# Antibody Fv variants against a DUF3813 domain-containing protein from Bacillaceae

Target sequence: MANNFMQQARNAMNRLTNMTNGGQNVSEQEKQAARNAIQSAYTSASPEEQEQLQQLEEQLNRHNQMQ

Starting Fv, numbered sequentially along each chain: VH: QVQLQESGPGLVKPSETLSLTCTVSGGPILGVSILLGWIRQPPGKGLEWIGSILGYNLTNYNPSLKSRVTISVDTSKNQFSLKMNSMTAADTAVYYCARGDLRNFPGVPIRWALAFEYWGQGTLVTVSS VL: QSALTQPPSVSGAPGQRVAISCTGSSAYIGPGTAVHWYQQLPRTAPKLLIYGRSNRPSGVPDRFSGSQSGTSASLVITGLQPEDEADYFCQSTTSNISYFVFGTGTKVTVL

This is the structural model for those sequences.
Amino acid sequence: MANNFMQQARNAMNRLTNMTNGGQNVSEQEKQAARNAIQSAYTSASPEEQEQLQQLEEQLNRHNQMQ
Amino acid sequence: QVQLQESGPGLVKPSETLSLTCTVSGGPILGVSILLGWIRQPPGKGLEWIGSILGYNLTNYNPSLKSRVTISVDTSKNQFSLKMNSMTAADTAVYYCARGDLRNFPGVPIRWALAFEYWGQGTLVTVSS
Amino acid sequence: QSALTQPPSVSGAPGQRVAISCTGSSAYIGPGTAVHWYQQLPRTAPKLLIYGRSNRPSGVPDRFSGSQSGTSASLVITGLQPEDEADYFCQSTTSNISYFVFGTGTKVTVL
Repeated sequence: MANNFMQQARNAMNRLTNMTNGGQNVSEQEKQAARNAIQSAYTSASPEEQEQLQQLEEQLNRHNQMQ
Repeated sequence: QVQLQESGPGLVKPSETLSLTCTVSGGPILGVSILLGWIRQPPGKGLEWIGSILGYNLTNYNPSLKSRVTISVDTSKNQFSLKMNSMTAADTAVYYCARGDLRNFPGVPIRWALAFEYWGQGTLVTVSS
Repeated sequence: QSALTQPPSVSGAPGQRVAISCTGSSAYIGPGTAVHWYQQLPRTAPKLLIYGRSNRPSGVPDRFSGSQSGTSASLVITGLQPEDEADYFCQSTTSNISYFVFGTGTKVTVL
């Protein structure tokens, strides 16, 4: 696994999406965890992974706008 | 298209705190690929890195300055700032803010893309009584 | 005292080739790192000239080239022109992204 941080970033975003779909408030702690995971994945990302991280970042930005 | 502009006082008394703000237009300051930095240059001398933020939270400072430097971001104004405590005459320099977007450096690994593409014009800060 | 050392000055006549070295420890110049180069014209901000060892941003003439080997990097200017008279700085970042360092700087004089 060349970039285990990618799976951590996906998992963090899935948690945020599940919380939102369940009608839950998304805490700043969960948003920060997602930011940390995306950041960690980025420094080792392949070009394909960089594009996926951009999509995850866009999803995270939507959660921030919902605050 | 991206432009940076420093603002803040040009004269600071010894022992006081310097506060500078960099306003960025034409591009975001928050994003996983965004590198923000503060660099200074004493008159007639070379460039010294003060500190930088990569992405959301990867903040690093020059170890020689770390105890008295803080860099912060205000996304609502698209600004980032430098605060430097306990100024002395040795801190007299032109202060630059700078920005890079690592996506603008294709064809290299991310760790080879840590460069400052856009710079402010610089602001002279004189520390004098 | 900089971790990246450059010669203080180099000079050449118009049309000639000059080379600027940048040397440091393997923490700053090595397999996991890349040297970037900046041009600073008098009384102006630095301008990115070379990134990622050898790549030119759009708008930089191809007479500027960069390379890196071992613990050394080089900026070469061919076809030297009067407007190339400036200070030139190398810069790198440690592989863990904890420290950015600029070289000591080189003044290029066009004779």

All structures and binding effects described here are computed, not measured.

## Variant 1: heavy V32N

Heavy Val32, in CDR-H1, nestles among target Ile38, Gln39, Tyr42 and Glu57, and its backbone hydrogen-bonds to Glu57. Replacing it with asparagine gives a predicted loss of binding, and the model cannot place the antibody reliably. The two residues are similar in size, so the likely problem is a polar amide pressed against the nonpolar surfaces of target Ile38 and Tyr42.

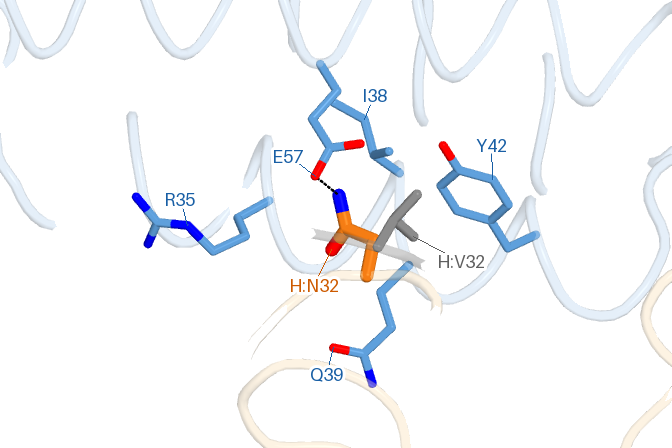
Heavy V32N near target Ile38, Gln39, Tyr42 and Glu57, with the old side chain in gray, the new one in orange and target residues in blue. These views use one predicted model apiece and draw its polar contacts as dashes; some don't hold up in repeat predictions, and the text doesn't count them.

## Variant 2: heavy L54F, Y56L, R103K and I110R

In CDR-H2, heavy Leu54 grazes target Gln39, while heavy Tyr56 lies against Arg35 and Glu57, hydrogen-bonding to Glu57 and, through its backbone, to Gln39. In CDR-H3, heavy Arg103 brushes target Tyr42 and Gln54, and heavy Ile110 rests on Tyr42 and Gln50. Together, the four substitutions are predicted to diminish binding. No dependable binding mode emerges. Removing the tyrosine hydroxyl or adding charge at a packing position could each contribute.

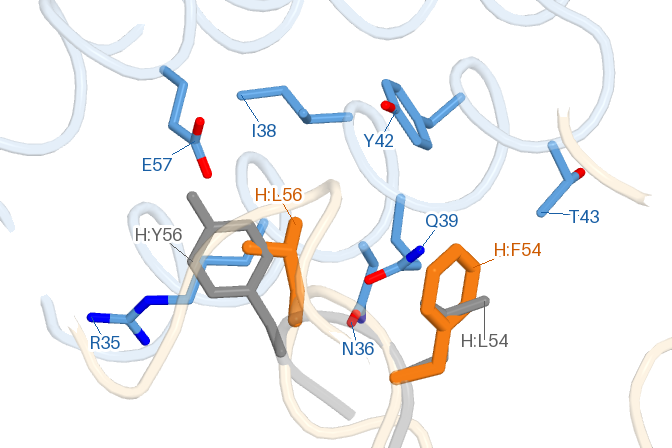
Heavy Y56L and L54F, laid onto the earlier design's pose, near target Arg35, Gln39 and Glu57.

## Variant 3: heavy G55L

Heavy Gly55, in CDR-H2, makes only marginal contact with target Gln39. With leucine here, predicted binding is reduced and the placement of the antibody becomes uncertain. The loop may need a backbone conformation that glycine adopts easily, or there may be no room for a side chain.

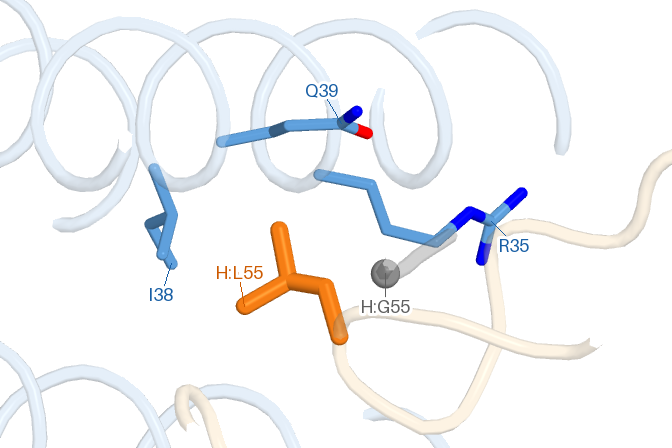
Heavy G55L near target Arg35, Ile38 and Gln39.

## Variant 4: heavy S33I

Heavy Ser33, in CDR-H1, sits against target Tyr42. The isoleucine variant is less likely to bind, by the model, and has no well-defined bound arrangement. A hydrophobic side chain can suit an aromatic neighbor, but this larger, branched one may crowd the ring or distort the loop.

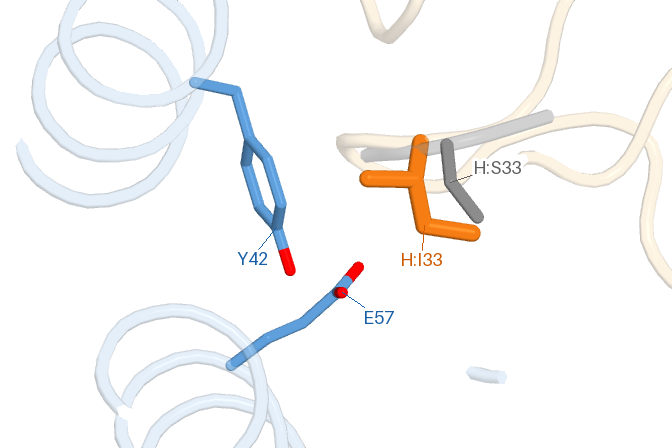
Heavy S33I near target Tyr42 and Glu57.

## Variant 5: heavy G31R, L54Y, Y56W and R111D

Three of the replaced heavy residues lie at the fringe of the interface: Gly31 by target Glu57, Leu54 by Gln39, and Arg111 by Thr43 and Ser44. The fourth, heavy Tyr56, engages target Arg35, Gln39 and Glu57. The combination produces a predicted loss, with no trustworthy complex to inspect. Tryptophan is bulkier than tyrosine and lacks its hydroxyl, and heavy R111D reverses a charge, but no single substitution can be blamed.

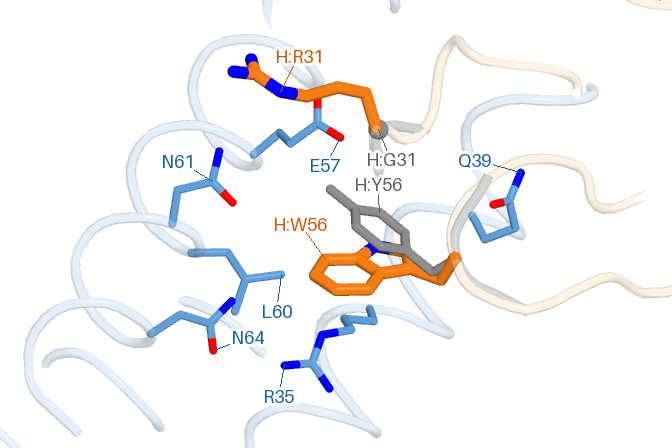
Heavy Y56W and G31R, laid onto the earlier design's pose, near target Arg35, Gln39, Glu57 and Asn61.

## Variant 6: heavy N57T

Heavy Asn57, in CDR-H2, hydrogen-bonds to target Asn36. Threonine in its place is predicted to diminish binding, leaving the docking unresolved. Although threonine is also polar, its hydroxyl sits closer to the backbone and may not reach the partner that the amide does.

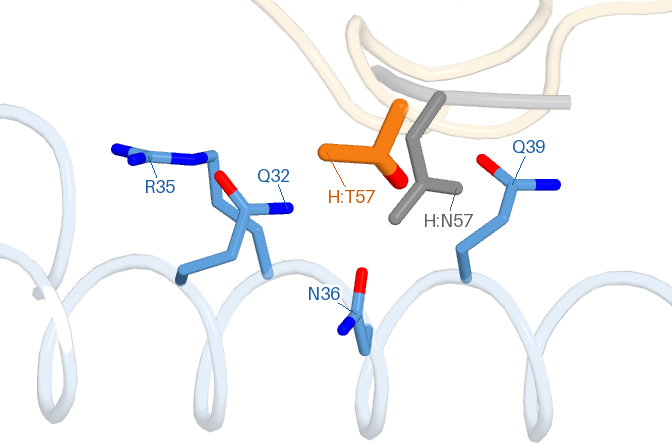
Heavy N57T near target Arg35, Asn36 and Gln39.

## Variant 7: light I97Q

Light Ile97, in CDR-L3, leans on target Thr43 and provides the light chain's only firm contact. Predicted binding is reduced with glutamine, and the model settles on no clear orientation. A flexible, polar side chain is probably a poorer partner than isoleucine for the threonine methyl group.

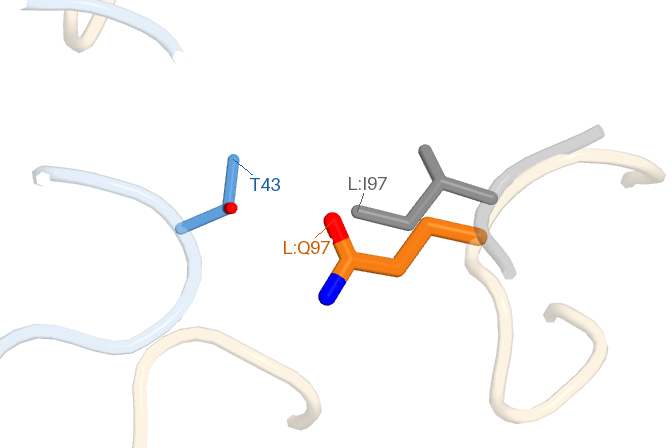
Light I97Q beside target Thr43.

## Variant 8: heavy L102F

Heavy Leu102, in CDR-H3, just reaches target Tyr42. Phenylalanine makes the antibody less likely to bind, by the model. The resulting complex is too uncertain to show any stacking between the rings, and the space beside target Tyr42 may be too tight for a rigid aromatic group.

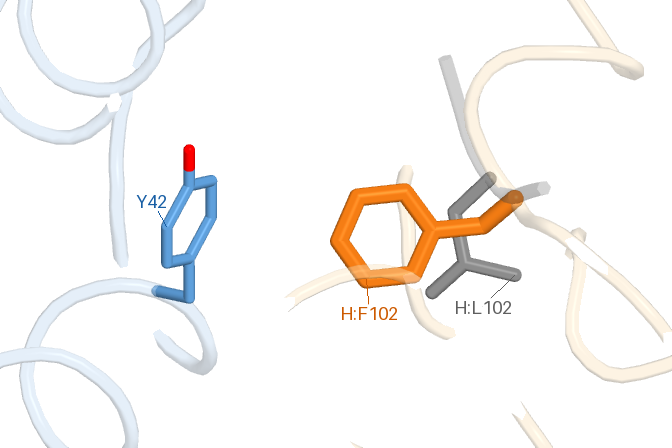
Heavy L102F beside target Tyr42.

## Variant 9: heavy I110R

Heavy Ile110 rests on target Tyr42 and Gln50, and here the arginine substitution from variant 2 is made alone. The result is a predicted loss, again without a credible bound structure. A long, charged side chain probably fits poorly where a compact hydrocarbon covered the tyrosine ring.

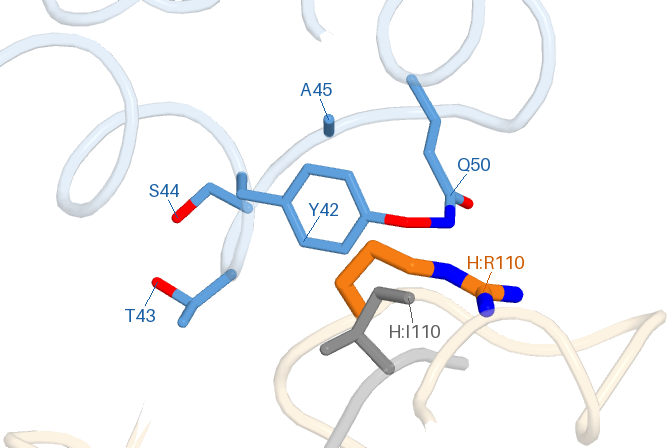
Heavy I110R near target Tyr42, Thr43 and Gln50.

## Variant 10: heavy S33T

Heavy Ser33, which adjoins target Tyr42, becomes threonine, keeping its hydroxyl and adding a methyl group. Predicted binding is reduced, and the antibody has no reliable placement. Threonine and the isoleucine of variant 4 both branch at the beta carbon, which suggests that bulk close to the backbone is unwelcome here.

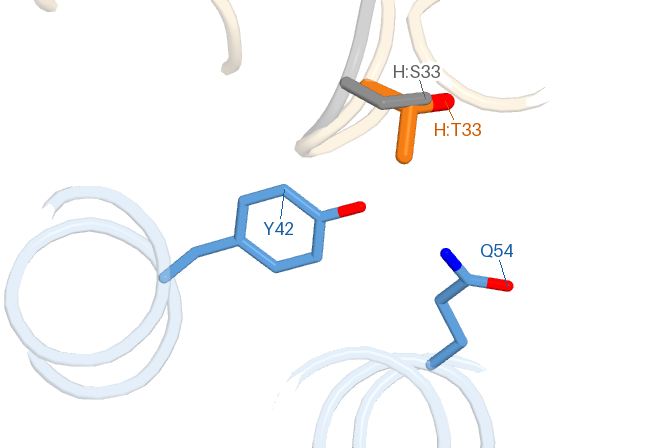
Heavy S33T near target Tyr42 and Gln54.

## Variant 11: heavy L30F

Heavy Leu30, in CDR-H1, has no consistent contact with the target. Changing it to phenylalanine is predicted to boost binding. The new ring lies against target Arg35, and heavy Tyr56 picks up packing with target Ile38. An aromatic face suits both the aliphatic stem and the charged tip of arginine, which plausibly explains the gain. Heavy L30F is carried into the working design.

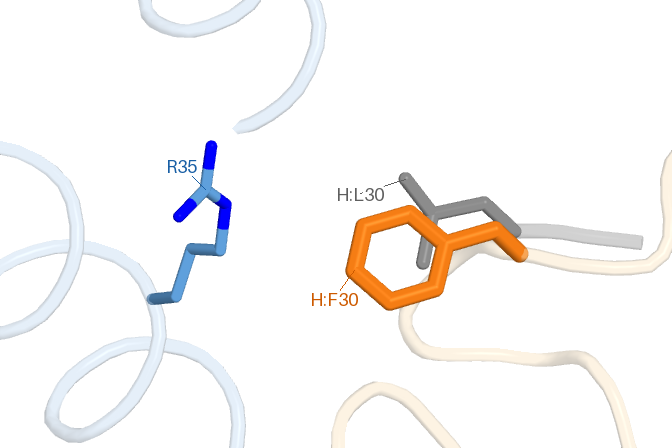
Heavy L30F beside target Arg35.

## Variant 12: heavy F30W, L102F, I110V and R111Y

In the working design, heavy Phe30 covers target Arg35, heavy Leu102 skims Tyr42, heavy Ile110 contacts Tyr42 and Gln50, and heavy Arg111 hydrogen-bonds to the backbone of Thr43. Substituting all four gives a large predicted loss and no convincing complex. Heavy L102F was already unfavorable alone, and the shorter valine may cover less of target Tyr42, but the individual effects cannot be separated.

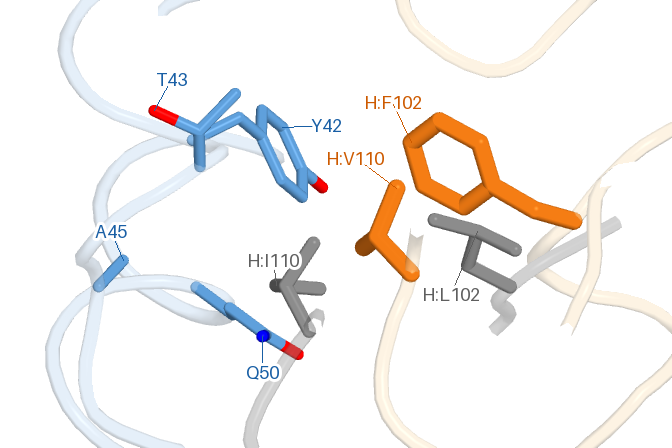
Heavy I110V and L102F near target Tyr42, Thr43 and Gln50.

## Variant 13: heavy L54S

Heavy Leu54 has only glancing contact with target Gln39. With serine, predicted binding is sharply reduced and the bound orientation is no longer defined. So slight a contact does not explain the size of the effect. The leucine may instead support the shape of CDR-H2.

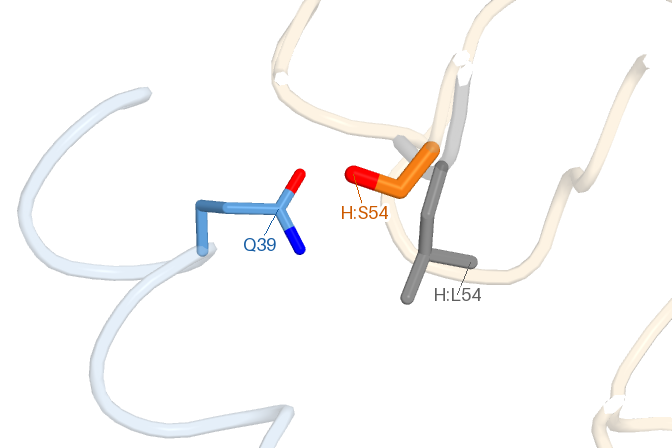
Heavy L54S, laid onto the earlier design's pose, beside target Gln39.

## Variant 14: heavy V32I, L102N and R111K, with light R53K

Heavy Val32 sits among target Ile38, Gln39, Tyr42 and Glu57, heavy Leu102 grazes Tyr42, and heavy Arg111 bonds to the Thr43 backbone. Light Arg53, in CDR-L2, has no persistent target contact. This set of substitutions yields a predicted gain, and all four enter the working design.

Heavy Ile32 keeps the contacts of valine, and heavy Asn102 hydrogen-bonds to target Tyr42. Heavy Lys111 only brushes target Thr43, and light Lys53 still makes no steady contact. Elsewhere, heavy Arg103 forms a salt bridge with target Glu57, heavy Asn57 trades its bond to Asn36 for a backbone hydrogen bond with Gln39, and heavy Ser33 stops packing against Tyr42. Fuller packing by isoleucine and a polar partner for the tyrosine are both plausible causes, though neither is isolated.

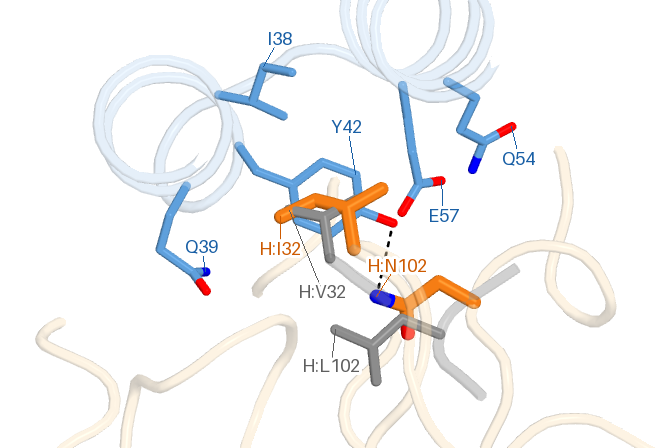
Heavy V32I and L102N near target Ile38, Gln39, Tyr42 and Glu57.

## Variant 15: heavy I32F, L54F, N102V and I110Y

Heavy Ile32 contacts target Ile38, Gln39, Tyr42 and Glu57, and heavy Leu54 lightly touches Gln39. Heavy Asn102 hydrogen-bonds to target Tyr42, while heavy Ile110 lies along Tyr42, Thr43 and Gln50. The variant is far less likely to bind, by the model, which finds no secure placement for it. The added rings may overfill the interface, and valine cannot reproduce the side-chain hydrogen bonding of asparagine. Their relative importance is unknown.

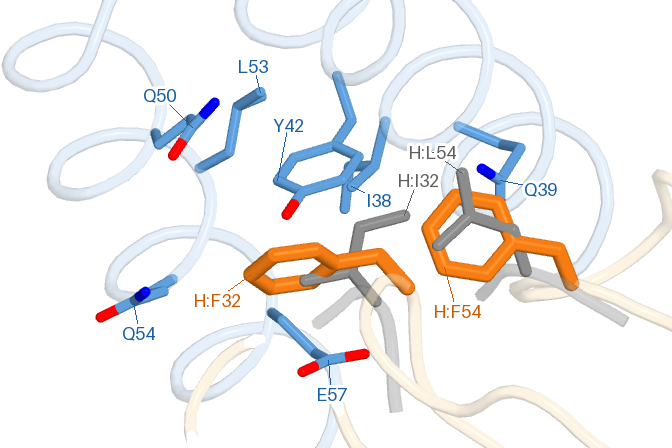
Heavy I32F and L54F near target Ile38, Gln39, Tyr42 and Glu57.

## Variant 16: heavy G31R

Heavy Gly31 lies at the edge of contact with target Glu57, and the arginine from variant 5 is now introduced alone. Predicted binding is improved, and the substitution joins the working design.

Heavy Arg31 packs against target Glu57, while heavy Arg103 loses its salt bridge to that residue. Heavy Leu54 gains a backbone hydrogen bond with target Gln39, and heavy Asn57 recovers its bond to Asn36. Arginine probably helps by adding contact surface and positive charge beside an acidic residue, although it forms no salt bridge in the model. Its failure in variant 5 may reflect the accompanying substitutions or the earlier background.

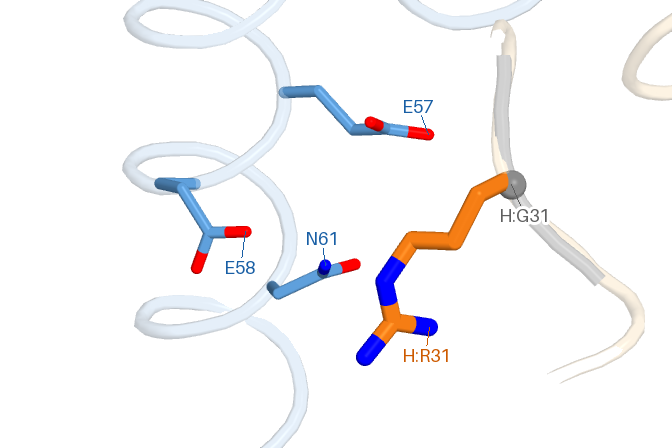
Heavy G31R near target Glu57, Glu58 and Asn61.

## Variant 17: heavy Y56V

Heavy Tyr56 spans target Arg35, Ile38 and Glu57, with a side-chain hydrogen bond to Glu57 and a backbone one to Gln39. Valine is predicted to diminish binding greatly.

Heavy Val56 retains the Arg35 contact and the backbone bond but reaches neither Ile38 nor Glu57. Heavy Leu54 and Asn57 lose their backbone bonds to target Gln39, and heavy Asn102 loses its bond to Tyr42. New packing of heavy Ile32 against target Leu53 and Gln54 does not compensate. The length and hydroxyl of tyrosine appear to hold the surrounding contacts in register.

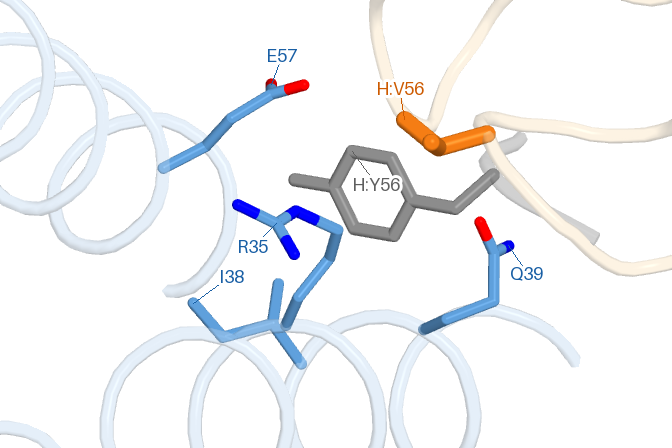
Heavy Y56V near target Arg35, Ile38, Gln39 and Glu57.

## Variant 18: heavy Y56M, L58F, G107L and V108Q

Heavy Tyr56 engages target Arg35, Ile38, Gln39 and Glu57, and heavy Leu58 skims Gln39 and Thr43. In CDR-H3, heavy Gly107 grazes target Pro47, and the backbone of heavy Val108 hydrogen-bonds to Gln50. The four substitutions bring a large predicted loss.

Heavy Met56 still contacts target Arg35 and Glu57 and keeps the backbone bond to Gln39, but lacks the Ile38 contact and the hydrogen bond to Glu57. Heavy Phe58 settles against target Gln39 and Thr43. Heavy Leu107 and Gln108 make only faint contact, and the bond to target Gln50 disappears. Heavy Ile32 exchanges target Gln39 for Leu53 and Gln54, and heavy Asn57 loses its backbone bond to Gln39. The resemblance to variant 17 points toward the missing tyrosine, though the other substitutions may contribute.

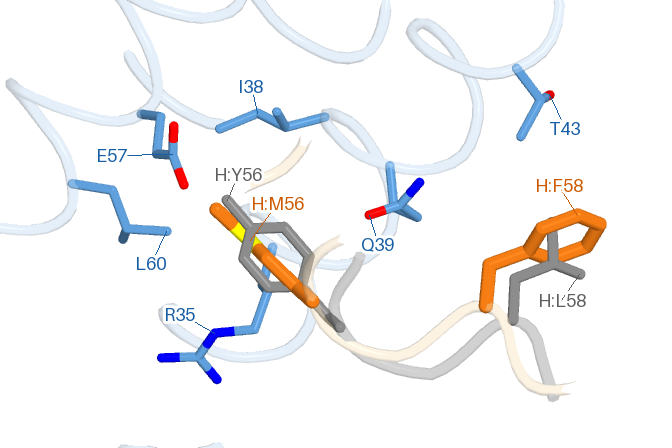
Heavy Y56M and L58F near target Arg35, Gln39, Thr43 and Glu57.

## The final design and what the target favors

The best design overall is variant 16, which carries heavy L30F, G31R, V32I, L102N and R111K, with light R53K. Its predicted binding is greatly improved over the start, and the modelled interface is moderately confident.

Final sequence: VH: QVQLQESGPGLVKPSETLSLTCTVSGGPIFRISILLGWIRQPPGKGLEWIGSILGYNLTNYNPSLKSRVTISVDTSKNQFSLKMNSMTAADTAVYYCARGDNRNFPGVPIKWALAFEYWGQGTLVTVSS VL: QSALTQPPSVSGAPGQRVAISCTGSSAYIGPGTAVHWYQQLPRTAPKLLIYGKSNRPSGVPDRFSGSQSGTSASLVITGLQPEDEADYFCQSTTSNISYFVFGTGTKVTVL

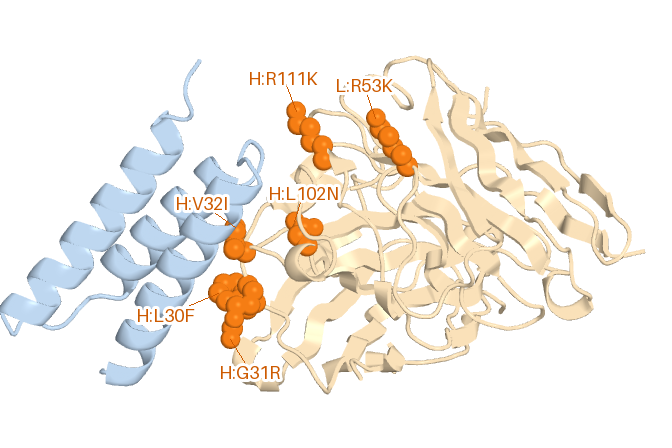
The final complex, with the target in pale blue, the binder in pale orange and side chains that differ from the start as orange spheres.

The predictions favor an interface carried mainly by the heavy chain and centered on target Arg35, Ile38, Gln39, Tyr42 and Glu57. Heavy position 32 suits a branched aliphatic residue, valine or isoleucine. Heavy position 56 favors tyrosine, whose ring packs against the target while its hydroxyl reaches Glu57, and every variant that replaces it fares worse. Phenylalanine at heavy 30 covers target Arg35, and arginine at heavy 31 complements Glu57.

Around this core, the model favors isoleucine at heavy 110 against target Tyr42 and Gln50, and at light 97 against Thr43. Asparagine at heavy 57 pairs with target Asn36, and asparagine at heavy 102 pairs with Tyr42, although the latter was never tested alone. Backbone hydrogen bonds from CDR-H2 to target Gln39 and from heavy Val108 to Gln50 make loop shape worth preserving, along with heavy Leu54 and Gly55.

The predictions disfavor polar or charged replacements at heavy 32, 54 and 110 and light 97, beta-branched residues at heavy 33 and 57, and phenylalanine at heavy 102. The single substitutions they reward add contact at the rim of the interface while leaving its core intact.